# Fitting a minibinder to a glycine-rich surface

The site on this Paenibacillus DUF1871 family protein posed a mixed chemical problem. Its glycine-rich stretches exposed polar backbone beside hydrophobic and charged side chains, so a binder had to cover greasy surface without stranding hydrogen-bonding groups. All structures and binding effects here were computed, and none was measured.

Target sequence: MGEHPSTSQIAILKQKYTELYPQAEALVNAWDPVGLIGGGAPPDEYDCITVQLLELLDQGKNAAEIYQFILQELYDHFGMGLNTVKEENLGPYIRKHKDFSSAIVHWYEELNLTVDLD

Starting 94-residue minibinder: LDEKKIAKLYKQNKKQIKKLKKLSFEELSDETIDFVMFVHADVINGLDGEGVLKNLKKMPKKQRMKLAKKVFDAHRDKIYDFLIKNEKKLLKIN

Structure prediction before any mutation:
Amino acid sequence: MGEHPSTSQIAILKQKYTELYPQAEALVNAWDPVGLIGGGAPPDEYDCITVQLLELLDQGKNAAEIYQFILQELYDHFGMGLNTVKEENLGPYIRKHKDFSSAIVHWYEELNLTVDLD
Amino acid sequence: LDEKKIAKLYKQNKKQIKKLKKLSFEELSDETIDFVMFVHADVINGLDGEGVLKNLKKMPKKQRMKLAKKVFDAHRDKIYDFLIKNEKKLLKIN
């Protein structure tokens, strides 16, 4: 899935994930991989990434698969591939994105554990 | 070396940079837009600014300009403040 969703596809996916979307959005915006939210961008700035993450989580992707998606998305969407990371920043950069990948998978898995019928 | 690159680009774009808070994105030259993206990548995100620009040039121009507008809108003031705060140093670098 290398293509980015259109504006109408993003709206459809936000509707599909209505109950989860505020929490997923909060996680993505806290991660803020290029600093856009910290610079004052609106909270929907990362909608393209957020809807795709929810699709991948719904497909059962693990943290390593999410990490690879994130690296590819940062390259494709922002030009920010690993080969552009300064040597002194490489360790913290990798850790930041791996930690986010683990956190969002953990968040989604905890929801699945609580989705059981009462 | 990053300071040498930033200093060179600042000198080339100083006129528009000094007006950065007064200009709309559409008034910026392509060269100044590239410099804004360089500073965003290199200074704000700790990346190789030239490498990021090379990757961005592989995108369709429409997509690249849409991203550049988002960066400008989000970071204009931070980029302006960084460059103006460091202007004396940047002008002295050869």

Each mutant was made from, and compared with, the current lead, meaning the best design so far.

## The polar rim

The binder was altered by D42Y, replacing a helix 2 aspartate that formed a salt bridge with target K86. Its predicted grip stayed about the same. The tyrosine found no lasting partner, suggesting that this bridge was worth little in the starting design.

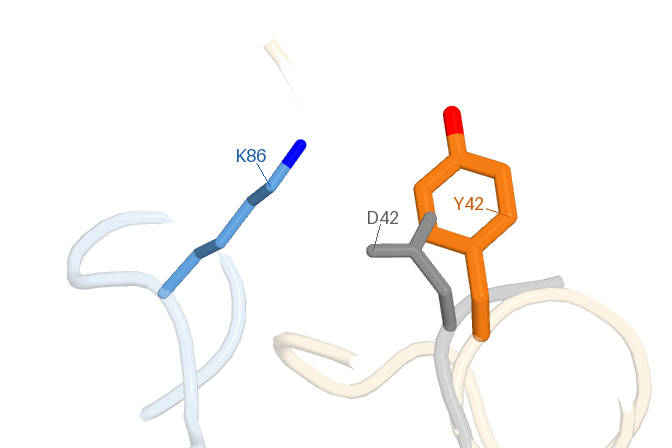
D42Y beside target K86, with the old side chain gray, the new one orange and target residues blue. Throughout, dashed lines are the polar contacts of just the one model drawn; the text goes by what most predictions agree on, which may be fewer bonds.

D42S/Q63R replaced the same aspartate and a helix 4 glutamine that grazed target D76. The bottom line was essentially unaffected predicted binding. Serine gave up the bridge while arginine lay against target H77; the effects may have been small or may have cancelled.

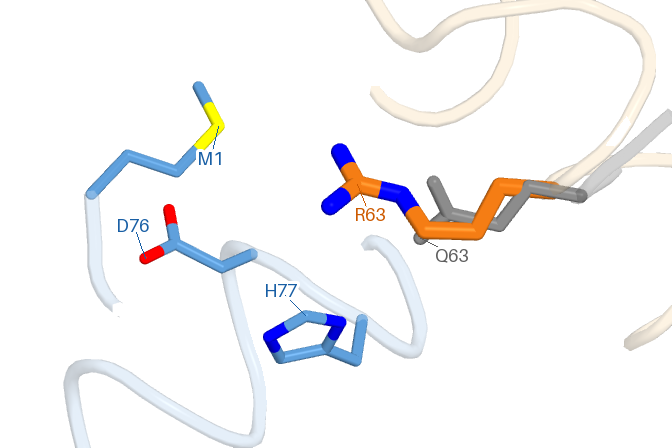
Q63R with target D76 and H77.

## Around target F78 and M80

L47V/L67R changed two leucines, the first resting on target M80, T84 and V85, the second on target F78. The pair was predicted to disfavor binding. Valine kept the same partners, but arginine left F78 for hydrogen bonds to target H77, and binder M59 also lost F78. Uncovering that ring plausibly hurt, although the smaller valine may have contributed.

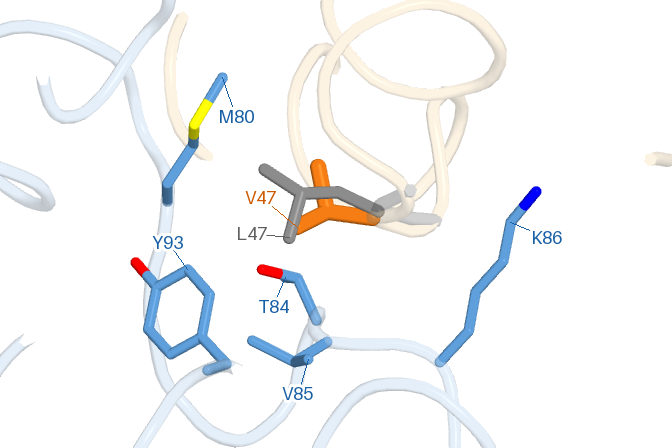
L47V with target M80, T84 and V85.

V71H replaced a helix 4 valine that just brushed target L36. The modelled grip loosened. Histidine reached target V34 and L36, but binder N45 lost its hydrogen bond to the V34 backbone and its contact with target M80. The larger, more polar ring apparently disturbed a useful neighbor.

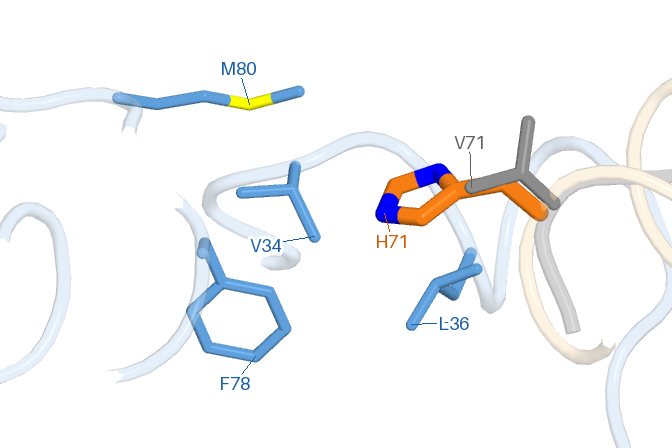
V71H with target V34, L36, F78 and M80.

M59R exchanged a loop methionine lying against target H77 and F78. On balance, computed binding was little affected. Arginine settled against target D76 and hydrogen-bonded to its backbone, perhaps repaying the lost packing.

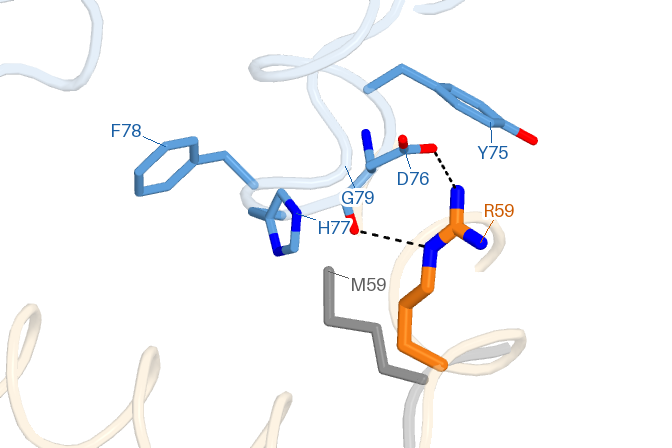
M59R with target D76, H77 and F78.

## The glycine-rich stretches and their flanks

D2Y/A74T combined a change at an aspartate with no stable target contact and one at a helix 4 alanine nestled against target L36 and G39. Together they disfavored binding in the prediction. Tyrosine stayed unengaged and threonine kept alanine's partners, so the contacts did not explain the loss.

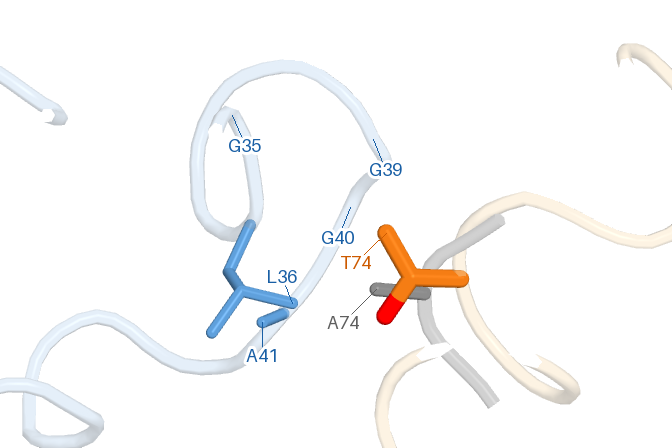
A74T with target L36, G39 and A41.

D2Y/V52Q altered that same aspartate and a helix 3 valine seated on target T84. The predicted hold weakened. Tyrosine grazed target K86, while glutamine left T84 to meet target G79 and hydrogen-bond to the F78 backbone. Lost nonpolar packing could account for this, but so could D2Y, which was never tested alone.

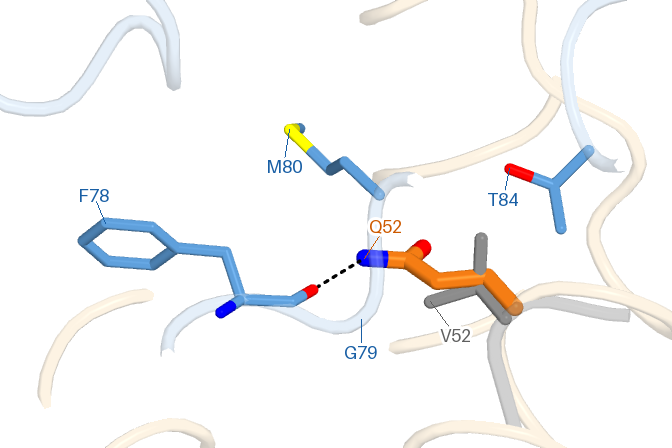
V52Q with target F78, G79 and T84.

L47T/V71E replaced the leucine covering target M80, T84 and V85 and the valine near target L36. The net result was poorer predicted binding. Threonine lost M80, glutamate only skimmed target L36 and F78, and binder N45 lost its bond to target V34. Reduced packing and a charge beside hydrophobic surface were both plausible costs.

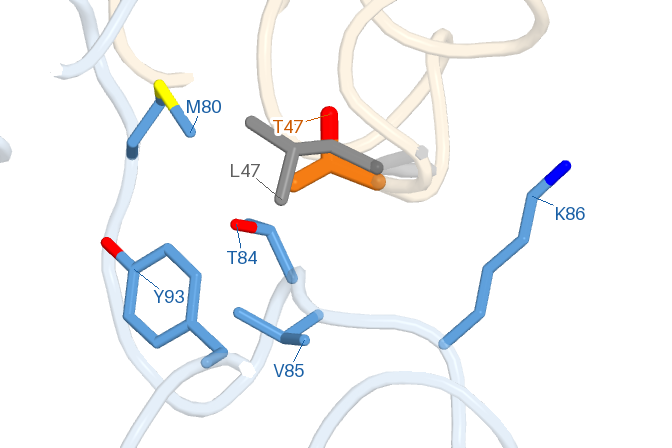
L47T with target M80, T84 and V85.

## The binder's central loop and its neighbors

L1M/G46N changed the first residue, which had no steady partner, and a loop glycine whose backbone hydrogen-bonded to target N89. The combination was predicted to favor binding and replaced the starting design as the current lead. Asparagine hydrogen-bonded to target K86 and methionine brushed it, while binder D42 lost its salt bridge. The new bond seemed the likelier contributor, though neither change was isolated.

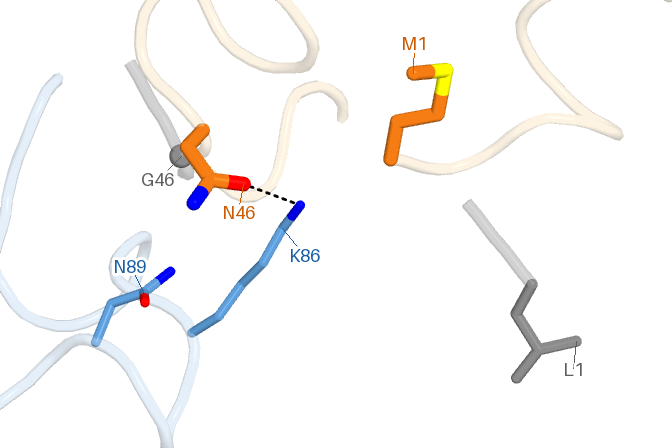
G46N and L1M with target K86 and N89.

D48Y/L67V altered a loop aspartate that lay on target T84 and paired with it backbone to backbone, plus the leucine on target F78. The computed grip loosened greatly. Tyrosine spread across target M80, T84, V85 and Y93, but the backbone pairing vanished and binder L47 lost M80 and T84. Valine still touched F78. The bulky ring may have displaced a well-seated loop, though shortening residue 67 could also have mattered.

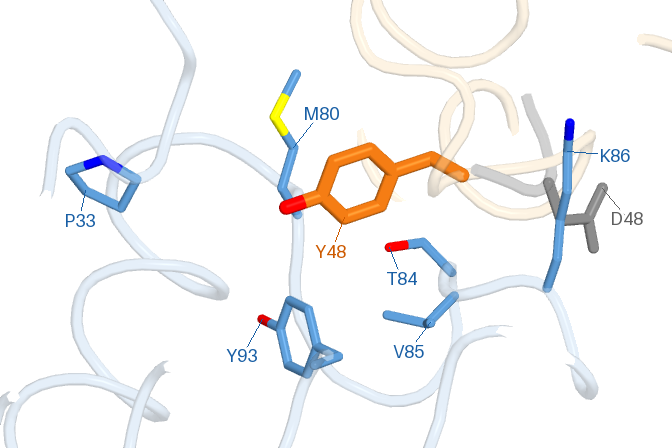
D48Y with target M80, T84, V85 and Y93, the old binder laid onto the new pose.

N45T/M59H replaced the asparagine that bonded to the target V34 backbone and touched M80, and the methionine then resting on target H77. The bottom line was much poorer predicted binding. Threonine kept M80 but lost the bond, and histidine shifted to target D76. Since M59R had tolerated a similar shift, I would suspect N45T first.

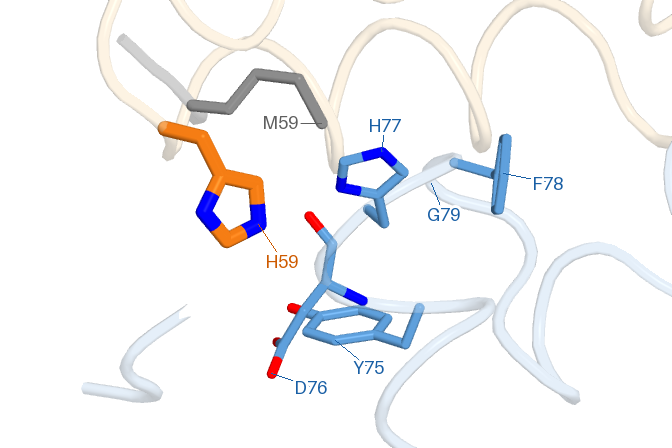
M59H with target D76, H77 and F78.

## Helices facing the target backbone

D30E/H75N changed a helix 2 aspartate without lasting target contact and a helix 4 histidine bonded to the target G35 backbone. The pair favored modelled binding and was carried forward. Asparagine kept that bond and glutamate remained unengaged. Binder H40 gained packing against target V34, and binder A74 traded target G39 for A41. A smaller side chain may have let the helices settle, but D30E could share the credit.

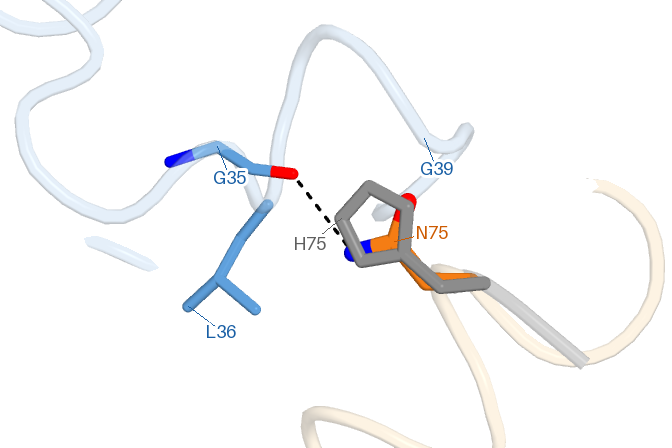
H75N with target G35, L36 and G39.

N55H altered a helix 3 asparagine that lay against target Y75 and G79 and hydrogen-bonded to target N83 and the G79 backbone. The predicted grip slackened sharply. Histidine bonded to the target Y75 backbone instead, losing both original bonds, and binder L56 came away from target F78 and G79. The ring probably could not reproduce the amide's geometry.

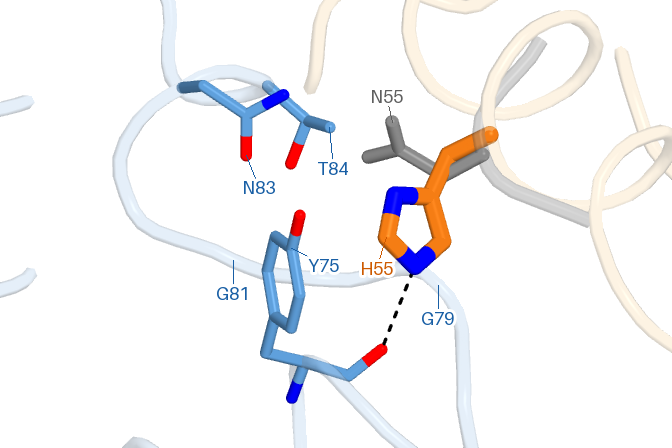
N55H with target Y75, G79 and N83.

N75Y replaced the binder asparagine bonded to target G35. Overall, predicted binding was about unchanged, and asparagine stayed. Tyrosine lay along target G35 and G39 and bonded to both backbones, but binder H40 lost its packing on target V34, and binder A74 lost target L36 and A41. The gains and losses seemingly cancelled.

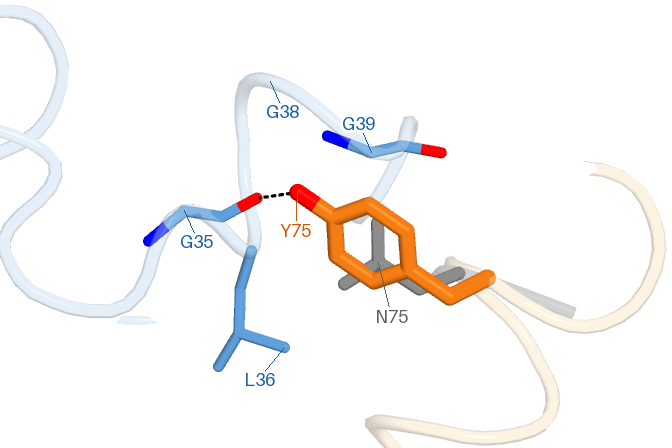
N75Y with target G35 and G39.

## Target K86 and the adjoining loop

M1W replaced the binder methionine that brushed target K86. It was predicted to disfavor binding. Tryptophan made no persistent contact, and losing so faint a touch hardly explained the result.

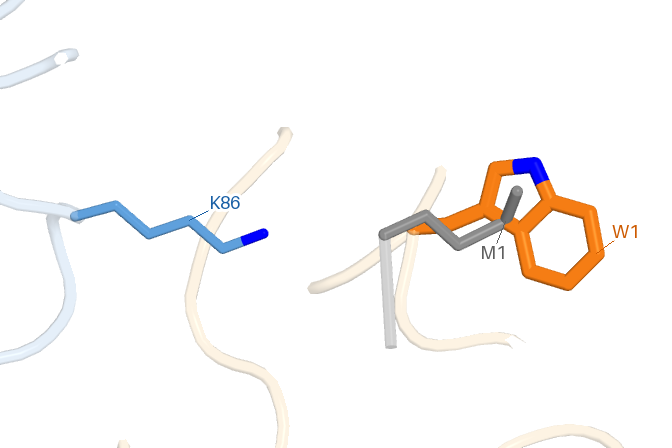
M1W with target K86.

D42E lengthened an aspartate that by now only grazed target K86. The modelled grip tightened, and this mutant became the current lead. Glutamate restored the salt bridge, presumably through its extra methylene. Since removing the original bridge had cost little, the benefit may have depended on better reach or on having binder N46 nearby.

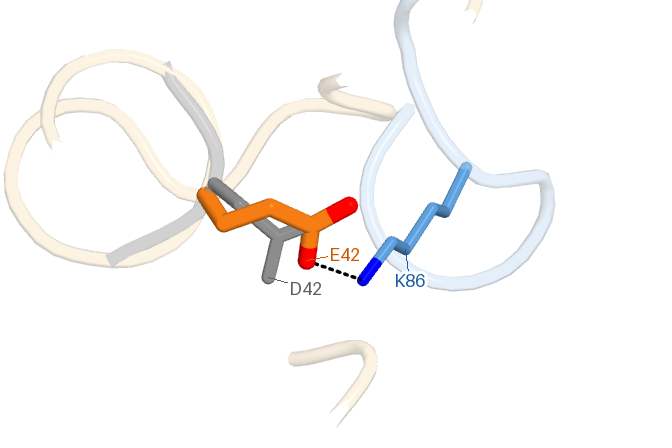
D42E with target K86.

V52N/N75L changed the valine on target T84 and the asparagine bonded to target G35. The upshot was poorer computed binding. The new asparagine left T84 for the target F78 and G79 backbones, while leucine touched target G39 but could not keep the G35 bond. Binder K70 also lost its salt bridge to target E45. Either reversal of polarity could have been responsible.

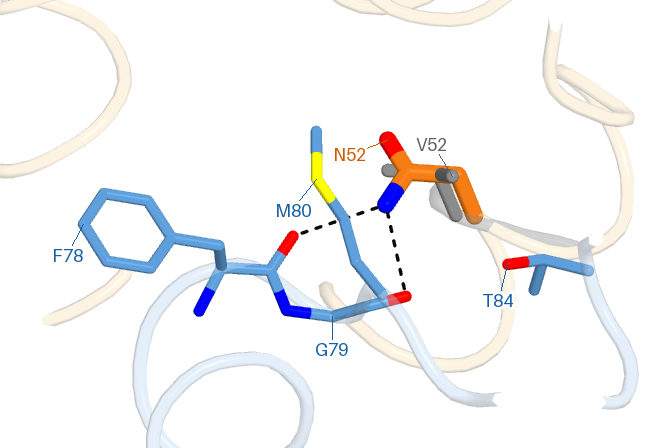
V52N with target F78, G79 and T84.

## The whole interface

The best design carried L1M/D30E/D42E/G46N/H75N. It was predicted to bind far better than the start, with a confidently modelled interface.

Final sequence: MDEKKIAKLYKQNKKQIKKLKKLSFEELSEETIDFVMFVHAEVINNLDGEGVLKNLKKMPKKQRMKLAKKVFDANRDKIYDFLIKNEKKLLKIN

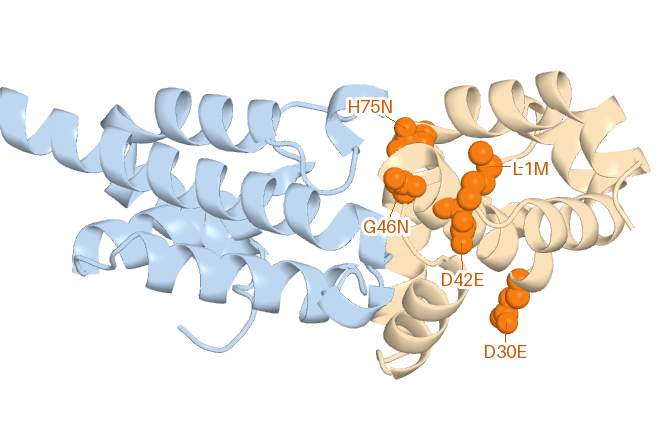
The final complex, with the target pale blue, the binder pale orange and side chains that differ from the start as orange spheres.

The predictions favored compact polar side chains facing the target's exposed backbone: binder N45 and H40 at target V34, binder N55 at target G79, and binder N75 at target G35. The case for asparagine was clearest at position 55, whereas position 75 also accepted tyrosine, another hydrogen-bond donor.

Between these anchors, the favored designs kept binder L47, V52 and L67 as nonpolar cover for target M80, T84, V85 and F78, a small A74 against target L36, and the backbone of binder D48 paired with target T84. At the rim, they offered target K86 a glutamate at position 42, with asparagine nearby at 46, and matched target E45 with binder K70.

The predictions argued against histidine at binder positions 55 and 71 and tryptophan at 1. Less certainly, because the changes came in pairs, they discouraged polar replacements at 47, 52 and 67, threonine at 45 and an aromatic ring at 48. New contacts seldom paid when they displaced existing backbone hydrogen bonds or hydrophobic packing.